Mutating an antibody Fv against a Campylobacterales peptidoglycan binding-like domain

The surface this Fv covers is a patch of helices and connecting loops on a peptidoglycan binding-like domain-containing protein from Campylobacterales. It mixes acidic and other polar side chains with methionine, isoleucine and tyrosine. All structures and outcomes here are computed predictions, and none has been tested by experiment.

Target sequence: MKQREAKVSFQALSMGESGTMVYIVQKILNTIGYELKEDGIFSFKTQKAVKEFQETKDTLLVDGIVGYKTMKAIDEMSSISQIDK

Starting Fv: VH: EVQLVESGGGLVQPGGSLRLSCAASGFTISDFYMSWVRQAPGKGLEWVSLISQKGKTYYADSVKGRFIISRDNSKNTLYLQMNSLRAEDTAVYYCARSLVWPILRVWGQGTTVTVSS VL: DIQLTQSPSFLSASVGDRVTITCRASQGEGYRPAWYQQKPGKAPKLLIYGVSYLASGVPSRFSGSGSGTEFKLTISSLQPEDFATYYCQQGDSPSNSTFGQGTRLEIK

Backbone model:
Amino acid sequence: MKQREAKVSFQALSMGESGTMVYIVQKILNTIGYELKEDGIFSFKTQKAVKEFQETKDTLLVDGIVGYKTMKAIDEMSSISQIDK
Amino acid sequence: EVQLVESGGGLVQPGGSLRLSCAASGFTISDFYMSWVRQAPGKGLEWVSLISQKGKTYYADSVKGRFIISRDNSKNTLYLQMNSLRAEDTAVYYCARSLVWPILRVWGQGTTVTVSS
Amino acid sequence: DIQLTQSPSFLSASVGDRVTITCRASQGEGYRPAWYQQKPGKAPKLLIYGVSYLASGVPSRFSGSGSGTEFKLTISSLQPEDFATYYCQQGDSPSNSTFGQGTRLEIK
């Protein structure tokens, strides 16, 4: 029996996109403290916050795009930020 | 418990040097922006310096070229090397922690630096 | 460079009063405005961040508002423990931060 590797599919989010996943990213970034409008629209303010977050991590490209690595790092920092409250 | 404790303040003559330390406990300093903020006697708050999670450093114009911010992650300690001190550097020096810059959520108690002849 | 000017610099008020302190940036728009309370001999304490969000443990009588270059801190019903100096703060990037000159709030 062949063991199937778990596959995580994540559609990258970037400027000009909208929808539920953009809303979720904005909400999690706001948990960290980025103060975005939670409107589900990936605007310049959302891109700026993503770039600022990416700048804090050695392992992330500063491209303003929420790919898998960026989303994982945001989620991880969201947990740490609960302590910062 | 999250805590910042500054030390190393004292009396120093103009032109002298002094190194401040800020010992952090309850968190890892490399996960946050770490900053120095000072307050001259009877005056307001003045941002001095910042070190990012990646170790990138930034300075207010008033101290650039004279002060060096650094950290030792193995000791979980932030430093401020102050060189060519002037009377106007006389202040209480606070270290502070920020997750999303420039919001300073955690502050130390401060250490006093007096630059006088 | 952005300068932040607080208005008023000094305020005398009675317990129970409504108090408003204004912070204005001299040029451009600052971002992530925050407010700090400082009592004599103590470190500053974060009150408000991101225009209007209360920091943990801050009483609901404190509120923040504003947009553009002007931000306000309001205390809806002043209490004895609120007599302190208040500072606004804004930043532009990871490379800088600026504080207002402070507003000293004293009992009338």
């Amino acid at each position: 029996m062949k063991q199937r590797e778990a596959k995580v599919s994540f559609q990258a989010l970037s400027m000009g996109e909208s929808g539920t996943m953009v809303y979720i990213v904005q909400k999690i970034l706001n948990t960290i403290g980025y103060e975005l409008k939670e409107d589900g629209i990936f605007s310049f303010k959302t891109q700026k916050a993503v770039k600022e977050f990416q700048e804090t991590k050695d392992t992330l490209l500063v491209d303003g795009i929420v790919g898998y690595k960026t989303m994982k790092a945001i989620d991880e920092m969201s947990s740490i930020s609960q302590i910062d409250k | 418990e999250v805590q910042l404790v500054e030390s190393g303040g004292g009396l120093v003559q103009p032109g002298g040097s002094l190194r401040l330390s800020c010992a952090a406990s309850g968190f890892t300093i490399s996960d946050f922006y770490m900053s120095w903020v000072r307050q001259a006697p009877g005056k307001g708050l003045e941002w001095v310096s910042l070190i990012s999670q990646k170790g990138k450093t930034y300075y207010a114009d008033s101290v650039k070229g004279r002060f060096i911010i650094s950290r030792d992650n193995s000791k979980n300690t932030l430093y401020l090397q102050m060189n060519s001190l002037r009377a106007e550097d006389t202040a209480v020096y606070y270290c502070a922690r920020s997750l999303v810059w420039p919001i300073l959520r955690v502050w130390g108690q401060g250490t006093t630096v007096t630059v006088s002849s | 460079d952005i300068q932040l000017t607080q208005s008023p610099s000094f305020l005398s008020a009675s317990v129970g009063d409504r108090v408003t302190i204004t912070c204005r940036a001299s040029q451009g728009e600052g971002y992530r405005p925050a407010w700090y309370q400082q009592k004599p001999g103590k470190a500053p304490k974060l009150l408000i961040y991101g225009v209007s969000y209360l920091a943990s443990g801050v009483p609901s009588r404190f509120s923040g508002s504003g947009s553009g270059t002007e931000f306000k801190l309001t205390i809806s019903s002043l209490q004895p423990e609120d007599f302190a100096t208040y500072y606004c703060q804004q930043g532009d990037s990871p490379s800088n931060s600026t504080f207002g000159q402070g507003t000293r709030l004293e009992i009338k």

Numbering runs sequentially along each chain and follows no antibody scheme. At the start, CDR-H3 lies against target I32, G33, Y34, M77, S81 and D84, CDR-H2 meets target E55 through D58, and the light chain reaches target Y34, E35 and E52. Each candidate adds one mutation to the incumbent, the best design so far, and is compared with it.

The predicted binding call for heavy-chain D31S is essentially no change. This CDR-H1 aspartate only grazes target M77 and I80, and serine keeps a faint touch on M77, so little seems to depend on the side chain in this pose. The starting design remains the incumbent.

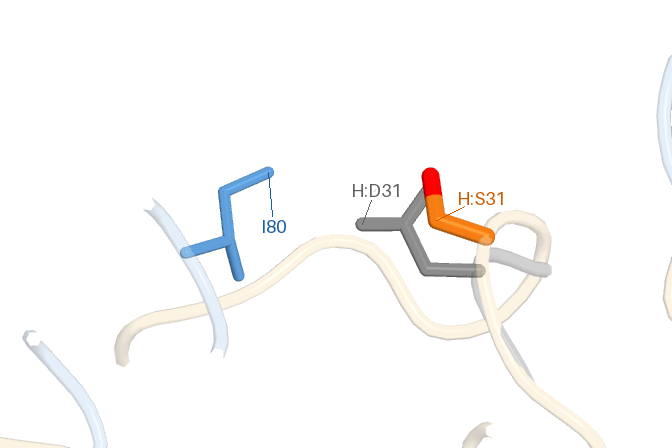
Heavy-chain D31S beside target I80, with the old side chain in gray, the new one in orange and the target in blue. Only one of the repeated predictions is pictured each time, with dashes for its possible hydrogen bonds; the discussion ignores those that don't recur across predictions.

Next is light-chain S56E; relative to the incumbent, modelled binding stays about the same. The serine, in CDR-L2, brushes target K85, while the glutamate finds no lasting partner despite its complementary charge. Heavy-chain L99 also loses contact with target D84, at no evident cost. The mutation is not kept.

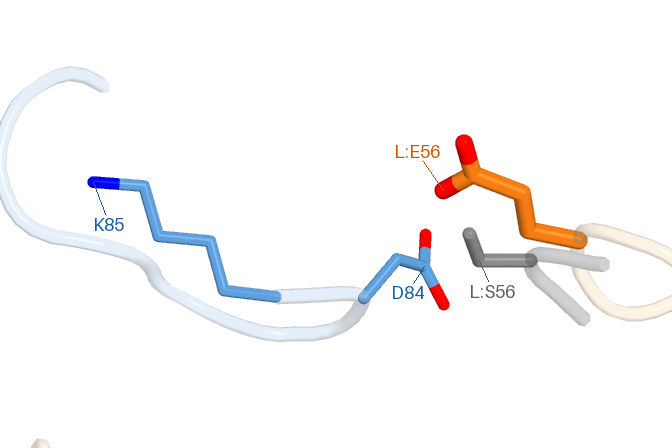
Light-chain S56E with target D84 and K85.

Following heavy-chain D31R, the target is expected to be bound far worse than by the incumbent. Where aspartate lightly touches target M77 and I80, arginine leaves the Fv without a reliable placement. Its bulk or reversed charge may be responsible, but such slight original contacts do not explain so large a loss. D31 stays.

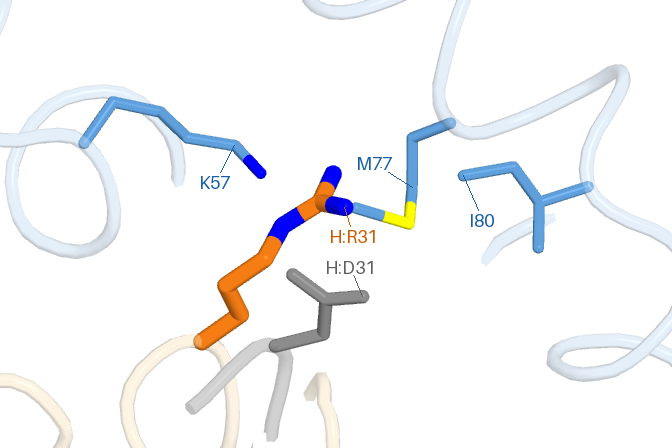
Heavy-chain D31R with target K57, M77 and I80.

Per the model, light-chain Y31S probably boosts affinity for the target. The CDR-L1 tyrosine skims target K48 and E52, whereas serine skims E35, and the Fv shifts. Heavy-chain F32 now rests on target M77, heavy-chain I103 meets target G33, and heavy-chain R105 hydrogen bonds to the backbone of target T31. In exchange, heavy-chain K54 gives up packing against target E55 and T56, and heavy-chain L99 leaves target D84. Removing a bulky, little-used ring plausibly lets the other loops seat better. This candidate becomes the incumbent.

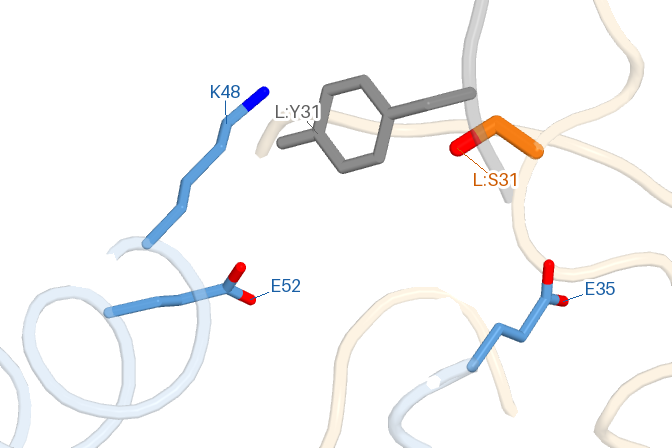
Light-chain Y31S with target E35, K48 and E52.

Engineered into the incumbent, the heavy-chain V100I mutation greatly loosens predicted binding. This CDR-H3 valine nestles against target I32, G33 and Y34, and the isoleucine version cannot be placed with confidence. Isoleucine is only one carbon larger, which suggests a close fit with little room to spare. Valine is retained.

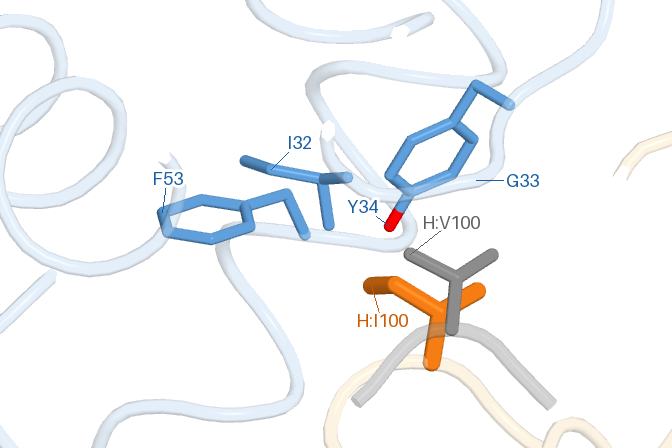
Heavy-chain V100I with target I32, G33, Y34 and F53.

The computed call for heavy-chain D31S, now alongside light-chain Y31S, is a large loss. Aspartate here has glancing contacts with target K57 and M77. Serine keeps only the one with K57, and neighbouring heavy-chain F32 comes off target M77. The aspartate may help position CDR-H1 in the shifted pose, which would explain why a mutation that is neutral in the starting design is costly here. It is discarded.

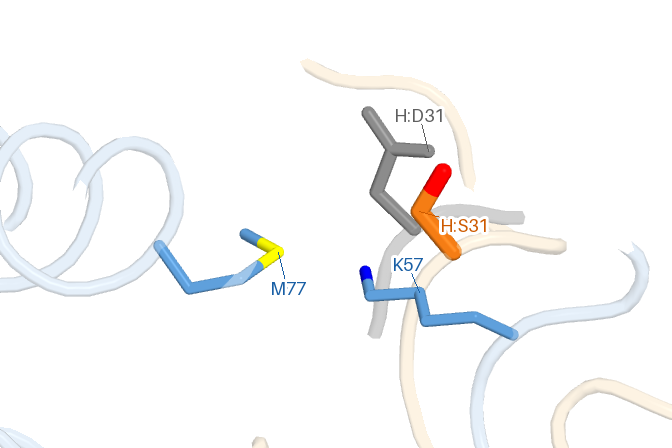
Heavy-chain D31S with target K57 and M77.

For light-chain R32W, modelled binding deteriorates sharply relative to the incumbent. The CDR-L1 arginine lies against target Y34 and E35, makes a backbone hydrogen bond to E35 and forms a salt bridge with target E52. Tryptophan yields no dependable pose. A rigid, neutral ring cannot replace the charge pair and probably fits this acidic area poorly, so R32 stays.

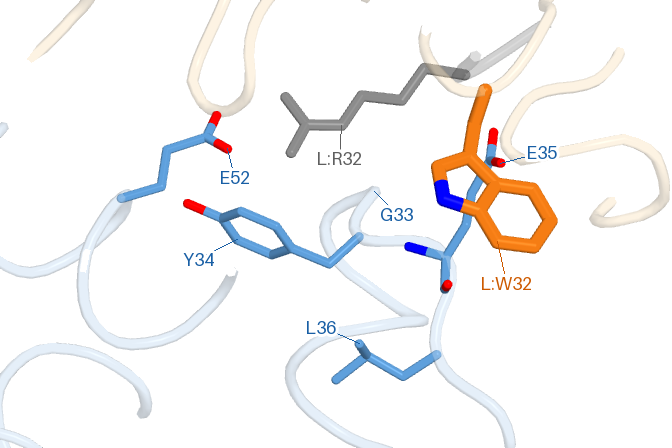
Light-chain R32W laid onto the earlier design's pose, with target G33, Y34, E35, L36 and E52.

With heavy-chain D31T, the target is predicted to be held much more weakly than by the incumbent. The aspartate's marginal contacts with target K57 and M77 give way to an uncertain placement of the whole Fv. Threonine, like serine, removes a negative charge near K57, which may matter in the shifted pose, although no salt bridge is seen. The incumbent stands.

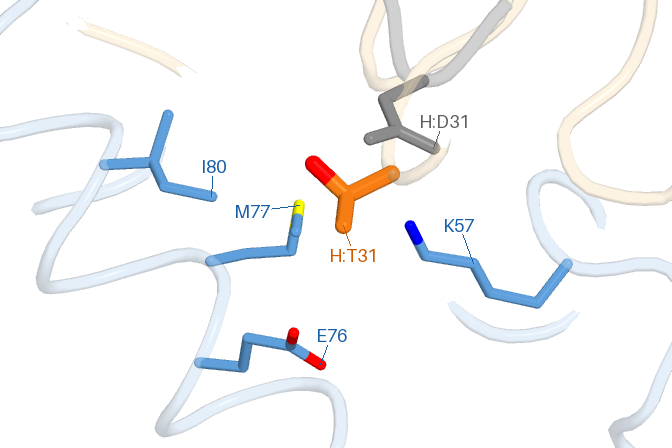
Heavy-chain D31T with target K57, E76, M77 and I80.

According to the model, heavy-chain K54R probably lowers affinity by a wide margin. The CDR-H2 lysine hydrogen bonds to the backbone of target E55 and leans on K57 and D58. Arginine bonds to the backbones of target Q54, E55, K57 and L60 and lies against E55 and D58. However, the Fv moves, and the contacts that heavy-chain F32, I103 and R105 gained with light-chain Y31S disappear. The richer local network seems to come at the expense of the wider interface, and lysine is kept.

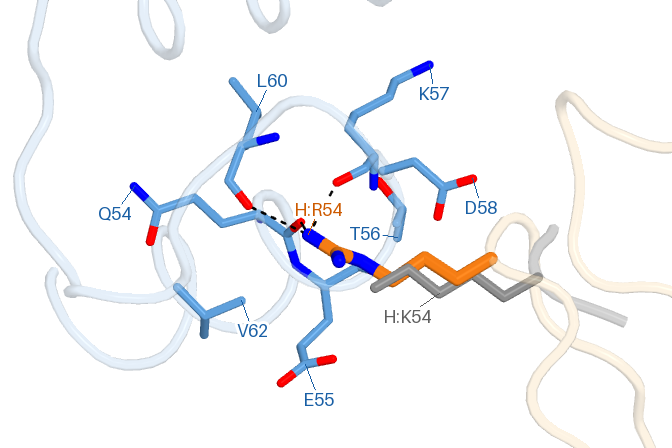
Heavy-chain K54R with target Q54, E55, K57, D58 and L60.

Introduced into the incumbent, light-chain Y53R tightens predicted binding. The CDR-L2 tyrosine sits against target N30 and T31 and hydrogen bonds to E38. Arginine stays against N30 and forms a salt bridge with E38, while heavy-chain D31 settles onto target M77. Giving the glutamate an oppositely charged partner is the likely source of the gain. The mutation joins light-chain Y31S in the new incumbent.

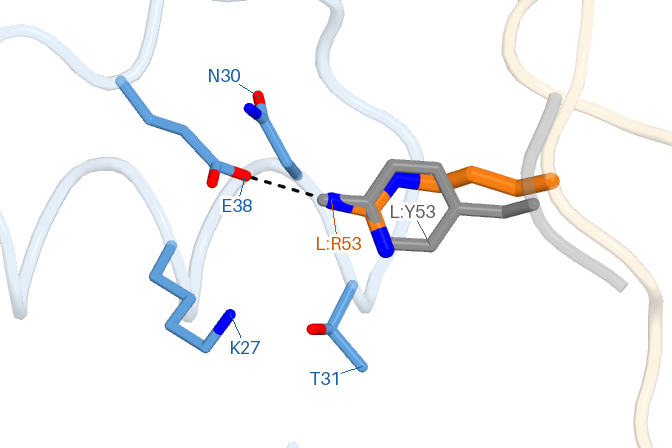
Light-chain Y53R with target K27, N30, T31 and E38.

The binding call for heavy-chain K54T is a large predicted loss. Lysine reaches the backbone of target E55 with a hydrogen bond and rests against D58, while the threonine candidate has no trustworthy pose. Threonine is probably too short to span that gap. Since arginine also fares badly, a positive charge alone appears insufficient, and K54 remains.

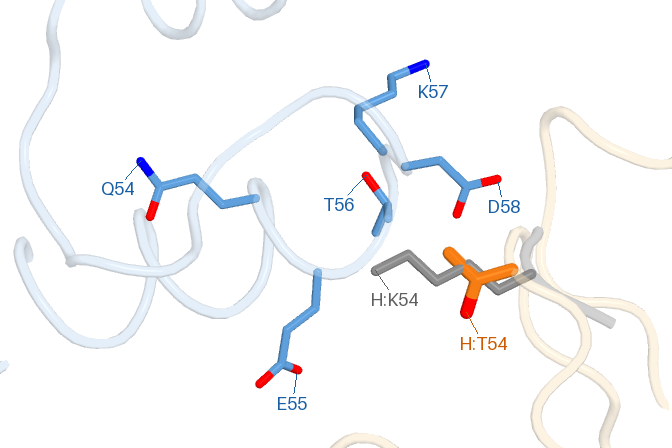
Heavy-chain K54T with target Q54 through D58.

With heavy-chain L99I, computed binding improves relative to the incumbent. In CDR-H3, leucine contacts target I32, M77 and S81, and isoleucine keeps only M77 and S81. Elsewhere, heavy-chain R105 gains contact with target S81, and light-chain R53 and S56 hydrogen bond to the backbones of target N30 and Q82, respectively. Heavy-chain D31 eases off target M77. Branching closer to the backbone may let both chains settle more snugly while the position stays hydrophobic. This candidate takes over as incumbent.

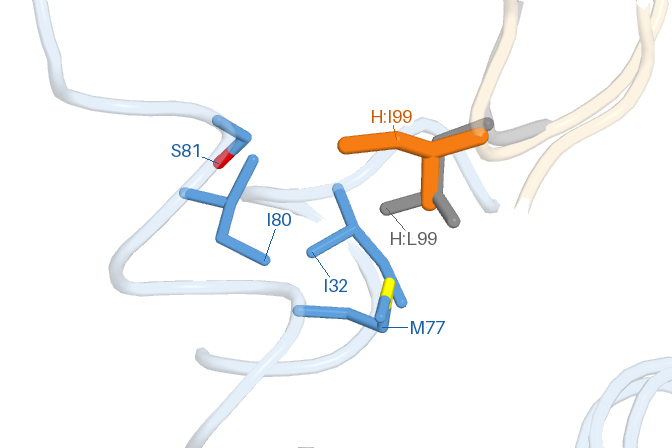
Heavy-chain L99I with target I32, M77, I80 and S81.

Following heavy-chain V100T, the target is expected to be bound about as well as by the incumbent. Threonine keeps valine's contacts with target G33 and Y34 and trades packing against I32 for a hydrogen bond to its backbone. Heavy-chain I99 reaches target I80, and heavy-chain W101 touches and hydrogen bonds to target E52, but heavy-chain R105 loses its bond to the I32 backbone. Threonine's valine-like shape probably explains why it is tolerated where isoleucine is not. With no net gain, valine stays.

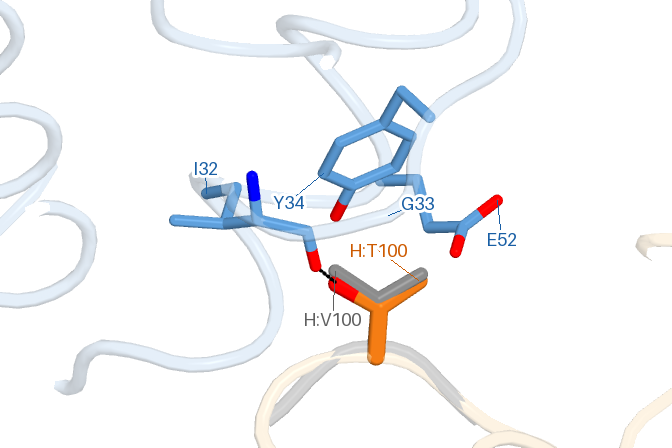
Heavy-chain V100T with target I32, G33, Y34 and E52.

Per the model, heavy-chain Q53K probably lowers affinity steeply. The CDR-H2 glutamine rests on target T56, and with lysine no convincing pose emerges. Another positive charge beside heavy-chain K54 and near target K57 could be unfavorable, though the contacts do not establish this. The mutation is dropped.

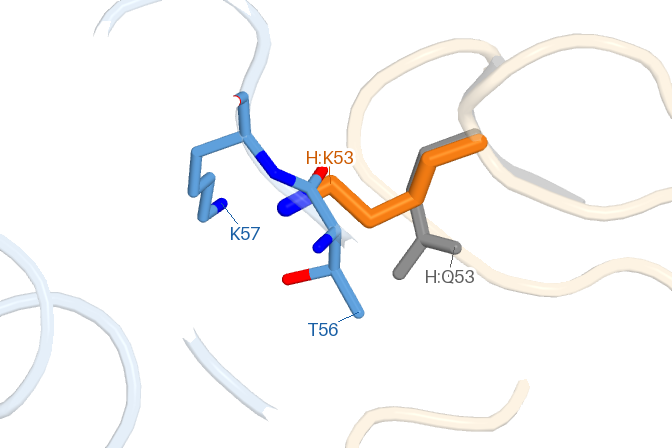
Heavy-chain Q53K laid onto the earlier design's pose, with target T56 and K57.

Built into the incumbent, heavy-chain R105L greatly loosens modelled binding. This CDR-H3 arginine hydrogen bonds to the backbones of target T31 and I32 and lies against S81. Leucine, whose side chain cannot donate hydrogen bonds, sits against target D84 instead. Heavy-chain K54 gains packing with target E55 and heavy-chain W101 bonds to target E52, but these apparently cannot make up for the lost backbone bonds. R105 is retained.

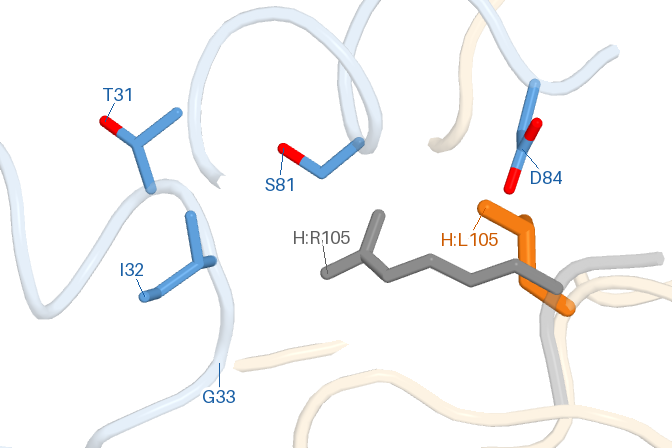
Heavy-chain R105L with target T31, I32, G33, S81 and D84.

The predicted call for heavy-chain Y33E is a large loss. The CDR-H1 tyrosine lies against target T56, whereas glutamate makes no persistent contact, and heavy-chain F32 loses target M77. Replacing a broad ring with a flexible, charged side chain probably removes a packing surface and unsettles the loop. The incumbent is unchanged.

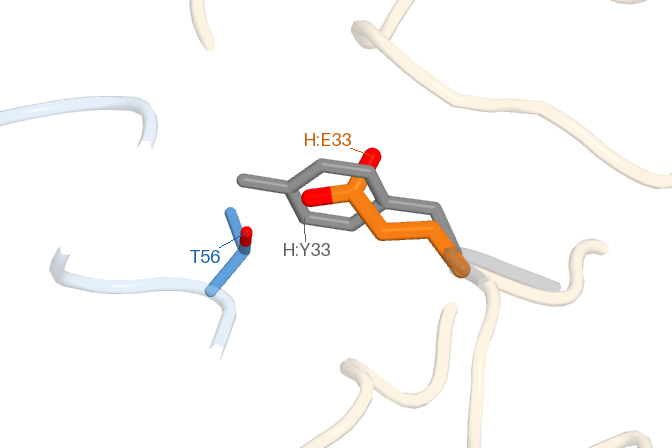
Heavy-chain Y33E with target T56.

The best design overall carries light-chain Y31S, light-chain Y53R and heavy-chain L99I. It is predicted to bind far better than the starting Fv, and its interface is modelled with confidence.

Final Fv: VH: EVQLVESGGGLVQPGGSLRLSCAASGFTISDFYMSWVRQAPGKGLEWVSLISQKGKTYYADSVKGRFIISRDNSKNTLYLQMNSLRAEDTAVYYCARSIVWPILRVWGQGTTVTVSS VL: DIQLTQSPSFLSASVGDRVTITCRASQGEGSRPAWYQQKPGKAPKLLIYGVSRLASGVPSRFSGSGSGTEFKLTISSLQPEDFATYYCQQGDSPSNSTFGQGTRLEIK

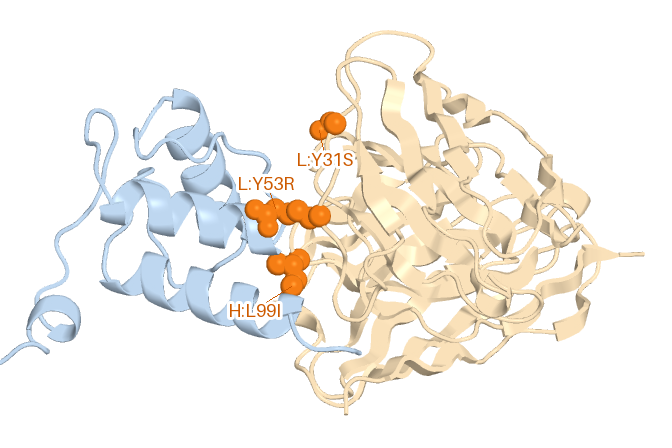
The whole final complex, with the target in pale blue, the Fv in pale orange and side chains that differ from the start as orange spheres.

Against this target, the predictions favor a compact hydrophobic centre: heavy-chain F32 on target M77 and I80, isoleucine over leucine at heavy-chain 99 against target M77 and S81, and a valine-sized residue at heavy-chain 100 against target I32 through Y34. Around it they favor long, basic side chains with specific partners. Light-chain R32 and R53 pair with target E52 and E38, heavy-chain R105 bonds to the target backbone at T31 and I32, and heavy-chain K54 does so at E55. Heavy-chain Y33 and Q53 supply a ring and a neutral amide against target T56.

The predictions also favor a small serine at light-chain 31 and, once it is present, keeping aspartate at heavy-chain 31 despite its sparse contacts. They argue against extra bulk at heavy-chain 100, hydrophobic replacements for light-chain R32 or heavy-chain R105, new charges facing target T56, and exchanging heavy-chain K54 for a shorter residue or for one whose added hydrogen bonds come with a displaced Fv.